Designing a minibinder against a MarR family regulator

The target is a MarR family winged helix-turn-helix transcriptional regulator from Pseudomonadota.

Target sequence: MDWQRQLNVLLKPLGLTQPQFAILAVCGWLTRDCEQITQHSIANFTGMDRMHISQIVSRLERDGLIEKRIDPQDQRANLLSLSKEGLAQLRIAMPVVEAFDTAFFVKTASRD

Starting binder sequence: QRFLLDLSDAEARARFRVKQRALRPEVRRLARRSPRLRRFLERHGLVEAFLGDDGDKAEYADPGYQYVFFQLLGEFIAAARQ

Structure prediction before any mutation:
């Protein structure tokens, strides 16, 4: 799909790929009512491959956009949260992506 | 504000419908051969919206949730094309 390729180009100056943005947004959505989630929660919500999610989360953590800490209820699991920088980046990227989506999909829908 | 966007509910629903209408033919075609894509739609309560007879009448939830959904959809479409 050309949509994802164009979004990757659009997001590159923000230091994100489209899949990285998607997972960052999922984290934002899942933590809107609680402070922390697990990678299990992300996998259940998205249906994406667990190894793929782990690779994306690790990159987001390396870039300082997601924080990990050990789950006090299960020391074999990590709790994930958005950092201040992650929330700020999501707030910058979200309107840019939405404006792009609007322009991209309006052209297709008008051929109804 | 709706999940990181300054949109009313009506605006958010209208934007969802534009994206849904644009993607519905391809999603319907690919879902025939992609159980992962079909399960993704089931997970998010969007089977009727994309695979049903009249997607415009399908109910769907919170505009913030549906925004996140479309950001994920590309991954499942790309996988289904292979």
């Amino acid at each position: 799909m050309d949509w994802q390729r164009q979004l990757n180009v659009l997001l590159k100056p923000l230091g994100l790929t489209q899949p990285q943005f998607a997972i960052l947004a999922v984290c934002g959505w899942l933590t809107r009512d609680c402070e922390q989630i697990t990678q299990h929660s992300i996998a259940n919500f998205t249906g994406m491959d667990r190894m793929h999610i782990s690779q994306i989360v690790s990159r987001l953590e390396r870039d300082g956009l997601i924080e990990k800490r050990i789950d006090p209820q299960d020391q074999r699991a990590n709790l994930l949260s958005l950092s201040k920088e992650g929330l700020a980046q999501l707030r910058i990227a979200m309107p840019v992506v939405e404006a792009f989506d609007t322009a991209f999909f309006v052209k297709t829908a008008s051929r109804d | 504000q709706r999940f990181l966007l300054d949109l009313s509910d009506a605006e958010a629903r209208a934007r969802f419908r534009v994206k849904q209408r644009a993607l519905r033919p391809e999603v319907r075609r690919l879902a025939r051969r992609s159980p992962r894509l079909r399960r993704f739609l089931e997970r998010h309560g969007l089977v009727e919206a994309f695979l049903g007879d009249d997607g415009d009448k399908a109910e769907y939830a919170d505009p913030g949730y549906q925004y996140v959904f479309f950001q994920l959809l590309g991954e499942f479409i790309a996988a289904a094309r292979q």

All structures and outcomes here come from a prediction model, and none has been confirmed by experiment.

Problem 1. Each trial alters the parent, the best binder so far, which at first is the starting design. What does K19->E + G64->L do to it?

Solution. The pair ranks far worse and is dropped. In helix 1 of the binder, K19 forms salt bridges with target E98 and D101, whereas E19 puts a negative charge beside D101. In helix 4, L64 packs against target W29, which glycine only grazes, while binder F3 loses target G28 and W29. Charge repulsion is a likely cause, but crowding near W29 could contribute.

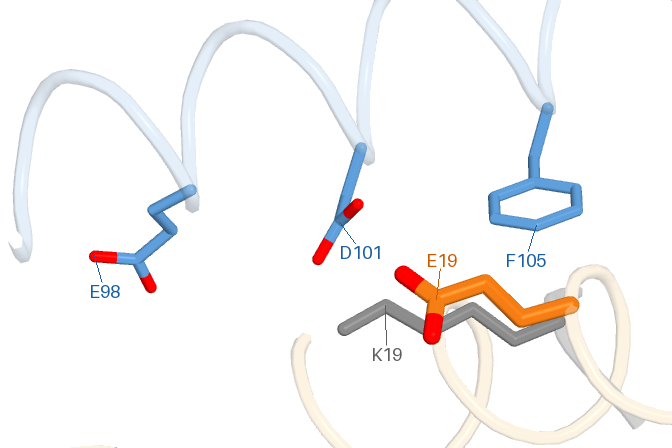
K19->E near target E98, D101 and F105, with the old side chain in gray, the new one in orange and target residues in blue. Throughout, dashed lines are the polar contacts of just the one model drawn; a bond that most other predictions lack is treated as absent in the text.

Problem 2. How does the binder respond to I77->V in helix 4?

Solution. It is less likely to bind, by the model, so I77 stays. Isoleucine rests against target M1, while valine, a carbon shorter, finds no lasting contact. Binder K19 also stops packing against target D101. The shorter reach may account for the decline.

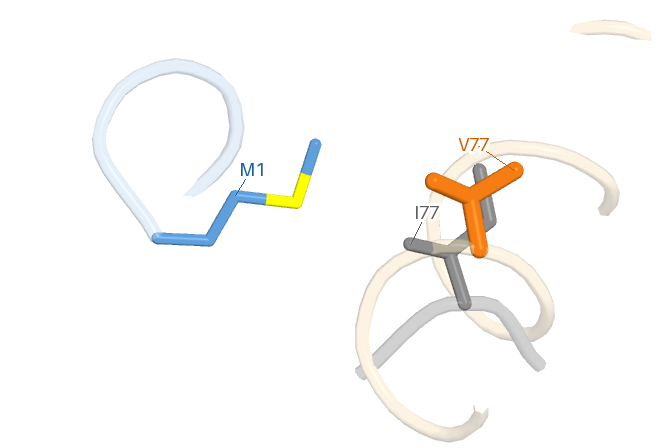
I77->V shown with target M1.

Problem 3. What follows from F76->N + A78->L, near the end of the binder's helix 4?

Solution. The rank is about the same, and the parent is retained. F76 lies against target G47 and M48, whereas N76 hydrogen bonds to the backbone of target T46. L78 reaches target M1 and Q4, where alanine has no stable partner. Gains and losses may cancel, though neither substitution is tested alone.

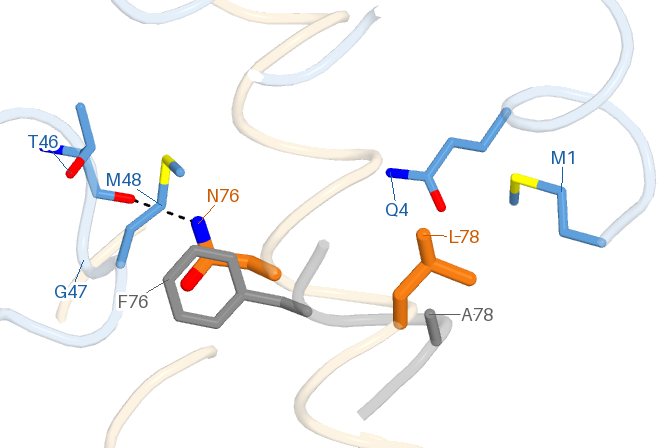
F76->N + A78->L among target M1, Q4, T46, G47 and M48.

Problem 4. L72->M exchanges one nonpolar side chain for another in the binder's helix 4. What is the effect?

Solution. The substitution is predicted to diminish binding and is discarded. Both side chains contact target V26, F45 and T46, so the contacts do not explain the result. Branched leucine may simply fit this patch better than flexible methionine.

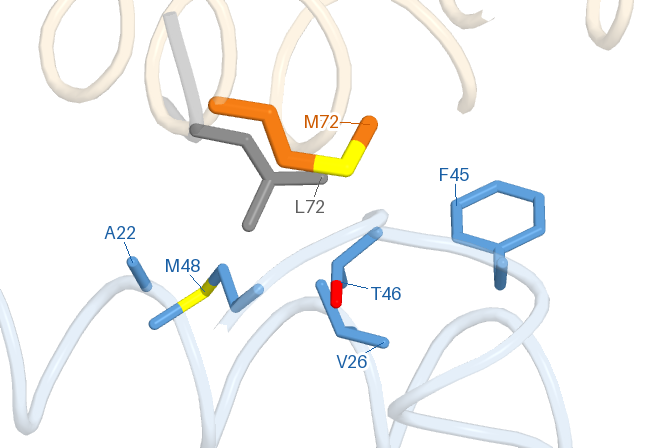
L72->M beside target V26, F45 and T46.

Problem 5. Y67->F removes a hydroxyl from the binder's helix 4. How does the design fare?

Solution. It ranks far better and becomes the parent. Y67 touches target M94 and E98; F67 keeps these and adds target F21 and V97. The ring probably settles more fully into this largely nonpolar pocket without a hydroxyl, which is costly to take out of water. Elsewhere, binder R15 gains contact with target T102, binder L23 with target W3, and binder E75 with target P19.

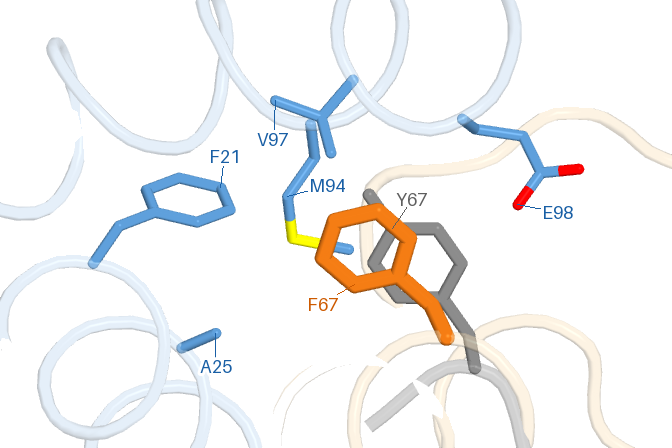
Y67->F with target F21, M94, V97 and E98.

Problem 6. With F67 in place, what does D53->P do in a binder loop?

Solution. Predicted binding is essentially unchanged, and D53 stays. Neither residue has a lasting contact with the target, which is probably why removing the charge and restricting the backbone here make so little difference.

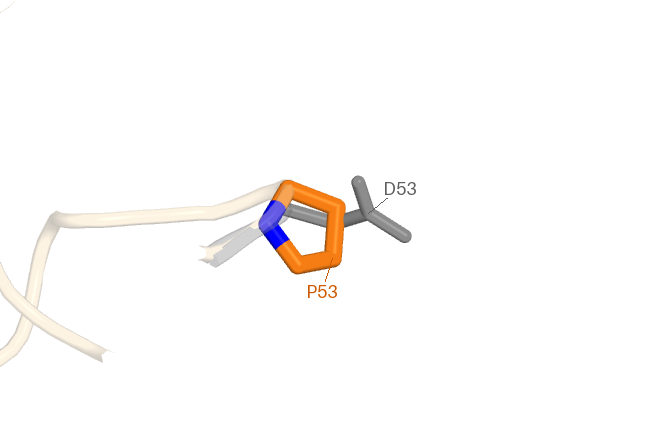
D53->P, with no target residue near enough to show.

Problem 7. How does L4->M + R43->V, in the binder's opening loop and helix 2, compare with the parent?

Solution. By the model, it is far less likely to bind, and it is set aside. L4 sits against target L87, L90, R91 and M94, of which M4 keeps only L90 and M94. R43 hydrogen bonds to the backbone of target N44 and touches G47, while the short, nonpolar valine does neither. Separate parts of the interface lose contacts together, so the blame cannot be divided.

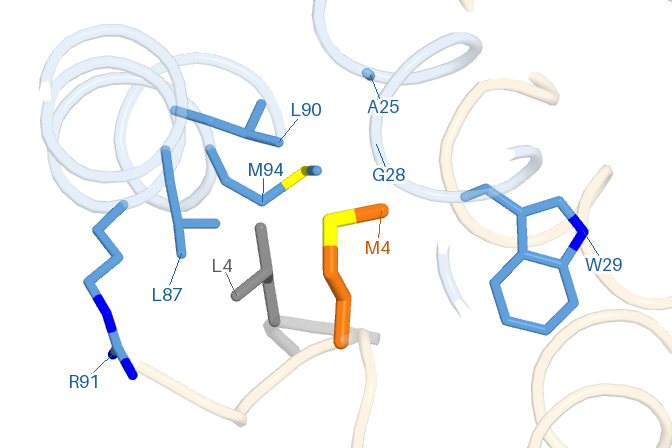
L4->M near target L87, L90, R91 and M94.

Problem 8. What happens with E75->I + A78->Q in the binder's helix 4?

Solution. The pair is predicted to boost binding, and both substitutions join F67 in the parent. E75 contacts target P19 and M48, while I75 contacts only P19. Q78 brushes target D2 and Q4, little more than alanine's glancing touch on Q4. Binder Q71 gains packing against target W3 as binder L23 loses it. Isoleucine may suit the nonpolar proline ring better than a charged side chain does, but the contacts give no clear explanation and neither substitution can be credited alone.

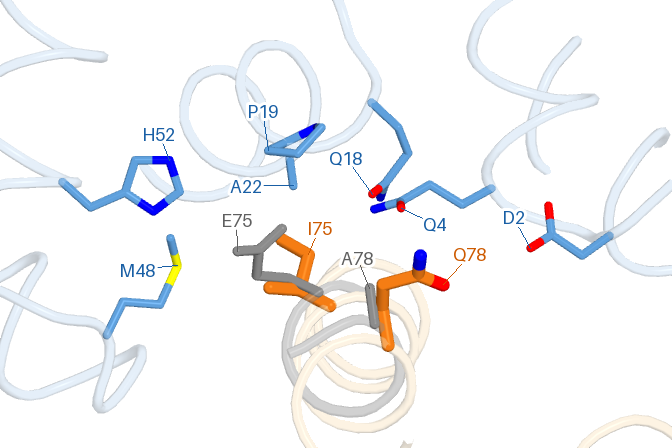
E75->I + A78->Q with target D2, Q4, P19 and M48.

Problem 9. F3->R + R15->F trades a ring and a charge between the binder's opening loop and helix 1. Where does it rank?

Solution. It ranks about level with the parent and is not adopted. F3 lies against target G28, W29 and M94, whereas R3 only skims target R91. However, the neighboring binder R2 gains hydrogen bonds to target G28 and T31. F15 replaces a salt bridge to target E98 with packing against E98 and T102. The new interactions may offset those given up.

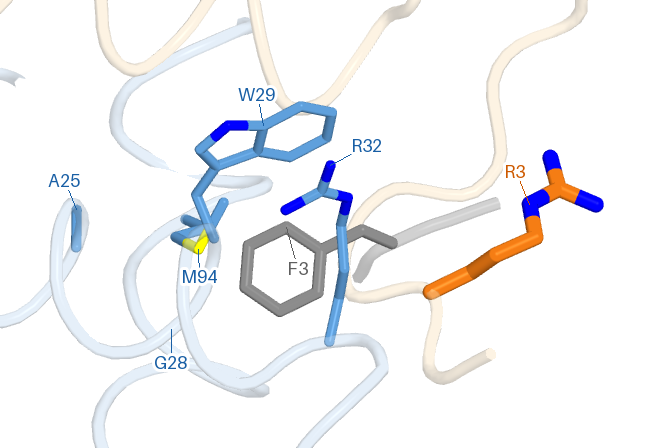
F3->R shown with target G28, W29 and M94.

Problem 10. What is predicted for F67->P + F76->L in the binder's helix 4?

Solution. This design ranks worse, so both phenylalanines remain. P67 keeps target M94 and E98 but no longer reaches F21 or V97. L76 only grazes target T46, G47 and M48, against which F76 packs. Both replacements are smaller, and proline can also disturb a helix, so lost packing and backbone strain are both plausible causes.

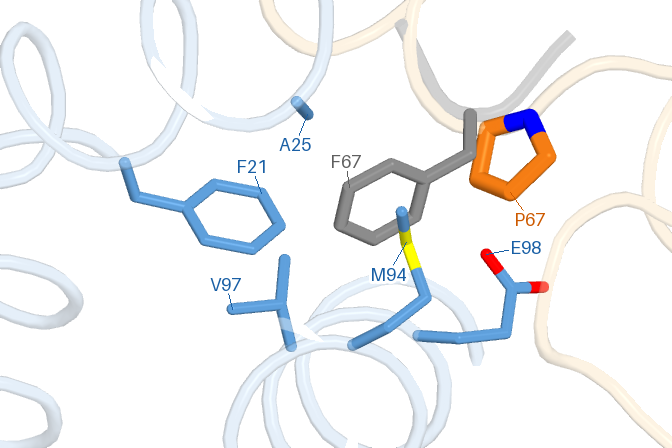
F67->P beside target F21, M94, V97 and E98.

Problem 11. V68->Y places a larger side chain in the binder's helix 4. What results?

Solution. A large loss of binding is predicted, and V68 is kept. Valine contacts target A25, V26 and F45. Tyrosine retains these and adds packing and a hydrogen bond with target W29. Yet binder Y65 loses target F45, and binder K19 and Q71 stop packing against target D101 and W3, respectively. The ring may be too bulky here, shifting the binder despite its own added contacts.

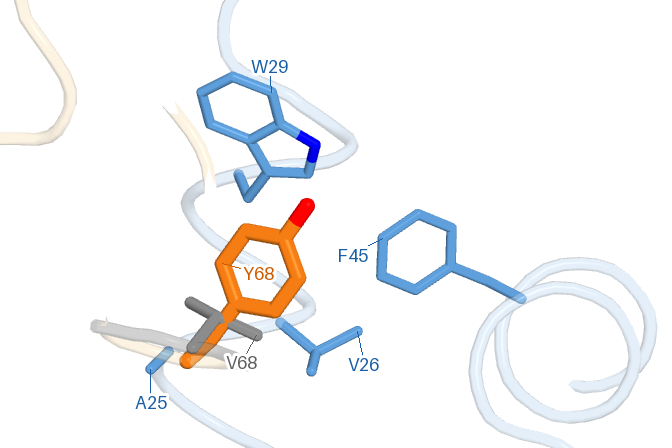
V68->Y among target A25, V26, W29 and F45.

Problem 12. Binder F67 lies near the acidic target E98. How does F67->R fare?

Solution. The model finds it less likely to bind, and the parent stands. R67 forms a salt bridge with target E98 and still touches M94, but gives up F21 and V97. The binder's opening loop also rearranges, with L4 leaving target L87, L90 and R91. The charge pair apparently does not repay the loss of nonpolar packing.

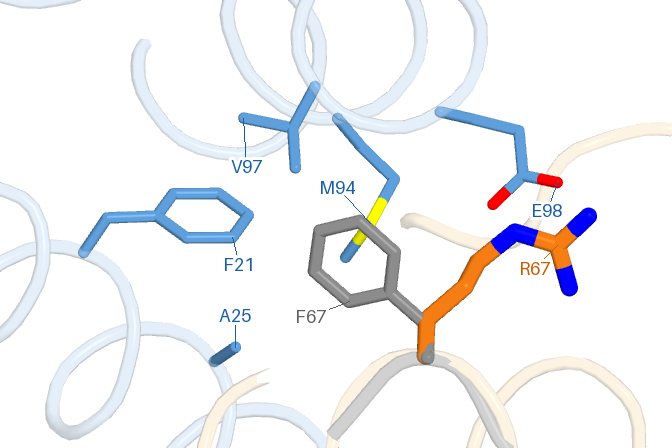
F67->R near target F21, M94, V97 and E98.

Problem 13. What does F67->M + I75->R do in the same binder helix?

Solution. It ranks worse and is not carried forward. M67 touches the same target residues as the ring: F21, M94, V97 and E98. R75 keeps target P19 and adds packing and a hydrogen bond with Q18. These local contacts do not explain the decline, although farther away binder L4 loses target L87 and binder V18 loses target F105. Methionine may fill the pocket less snugly, or a charge at binder position 75 may be unfavorable.

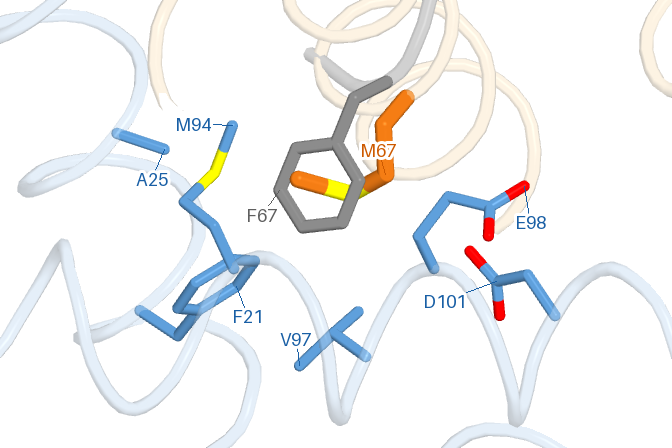
F67->M with target F21, M94, V97 and E98.

Problem 14. How does F70->N, in the binder's helix 4, affect the prediction?

Solution. Binding is predicted to diminish, so F70 stays. Both residues only brush target W3, leaving the result unexplained by interface contacts. Phenylalanine may support the binder's own fold, and asparagine is generally less suited to a helix.

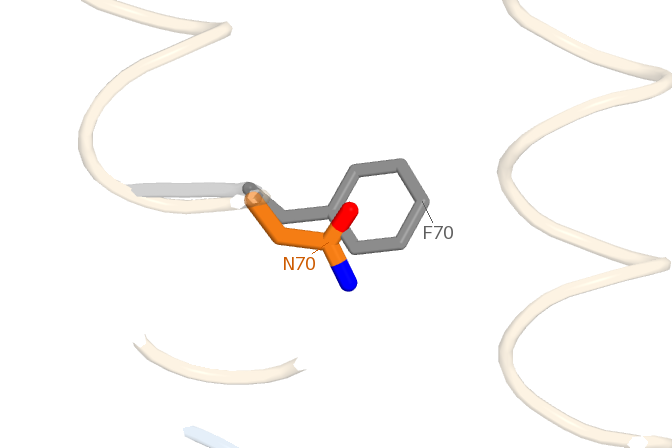
F70->N, with no target residue close enough to appear.

Problem 15. What happens when F67->Y returns the starting residue to the current parent?

Solution. The design ranks worse, and F67 is retained. Y67 hydrogen bonds to the backbone of target M94 and packs against M94 and E98, but loses F21 and V97. This mirrors trial 5 and strengthens the inference that nonpolar contact in this pocket is worth more than an added polar interaction.

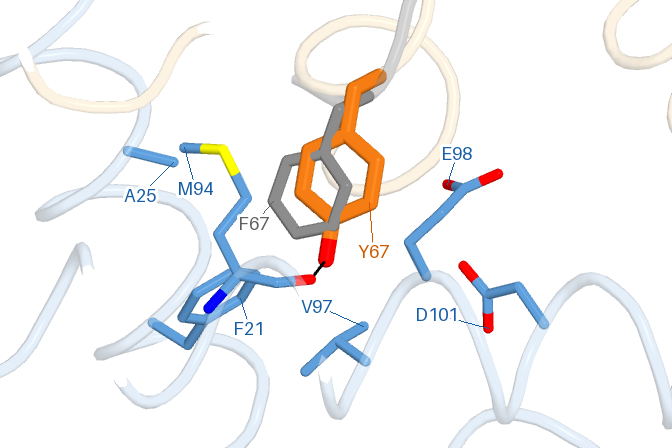
F67->Y shown with target F21, M94, V97 and E98.

Problem 16. What is the effect of R15->Y in the binder's helix 1?

Solution. The binder becomes less likely to bind, by the model, and keeps R15. Tyrosine lies against target E98 but cannot reproduce arginine's salt bridge to it. That loss may matter even though binder K19 gains a salt bridge with target D101. F15 also lacks the bridge in trial 9 without a net penalty, but there the accompanying substitution could mask a cost.

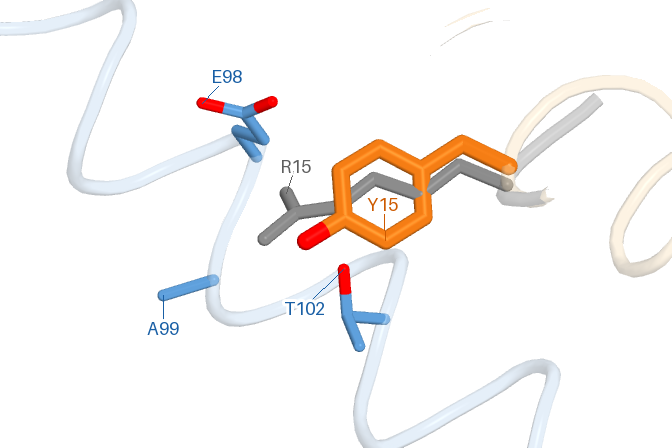
R15->Y beside target E98, A99 and T102.

Problem 17. How does K19->S + Y65->M, in binder helices 1 and 4, compare with the parent?

Solution. The pair is predicted to diminish binding sharply and is dropped. S19 still touches target F105 but lacks lysine's salt bridge to E98 and its packing against D101. M65 retains tyrosine's contacts with target W29 and F45. The lost lysine is the more visible suspect, as in trial 1, although neither trial isolates it.

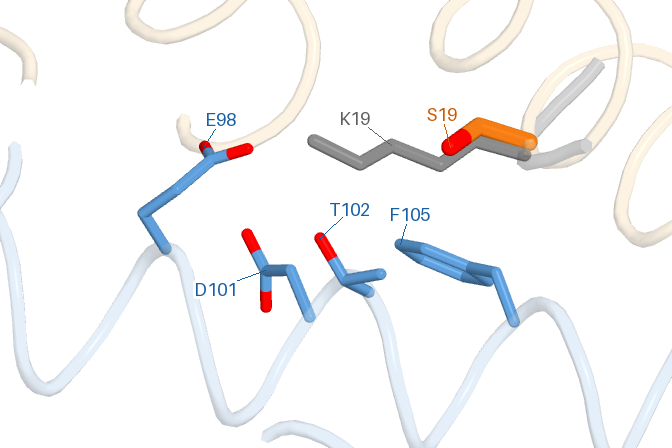
K19->S near target E98, D101 and F105.

The best design overall comes from trial 8 and carries Y67->F + E75->I + A78->Q. It ranks far better than the start, and its interface is predicted with confidence.

Final binder sequence: QRFLLDLSDAEARARFRVKQRALRPEVRRLARRSPRLRRFLERHGLVEAFLGDDGDKAEYADPGYQFVFFQLLGIFIQAARQ

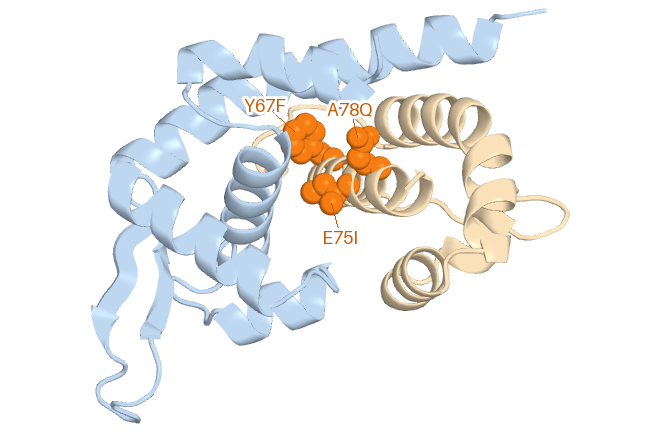
The final complex, with the target in pale blue, the binder in pale orange and side chains that differ from the start as orange spheres.

Against this target, the predictions favor a binder whose helix 4 presents closely fitting nonpolar side chains. The clearest preference is phenylalanine at binder position 67, reaching target F21 and V97 as well as M94 and E98. Nearby, the patch around target V26 and F45 favors a compact valine at binder position 68 and leucine at 72. Binder I75, against target P19, is favored together with Q78, while F70 and I77 are worth keeping despite little direct contact in the final complex.

Around that core, the predictions favor positive side chains at binder positions 15 and 19, facing the acidic patch of target E98 and D101. They also support keeping binder L4 against target L87, L90, R91 and M94, and binder R43 within reach of the backbone of target N44, though the evidence for positions 4, 19 and 43 comes only from paired substitutions. The changes to avoid in the binder are a polar or charged group at 67, a bulky ring at 68 and, probably, a negative charge at 19. In these predictions, a new hydrogen bond or salt bridge does not make up for disturbed packing at the core.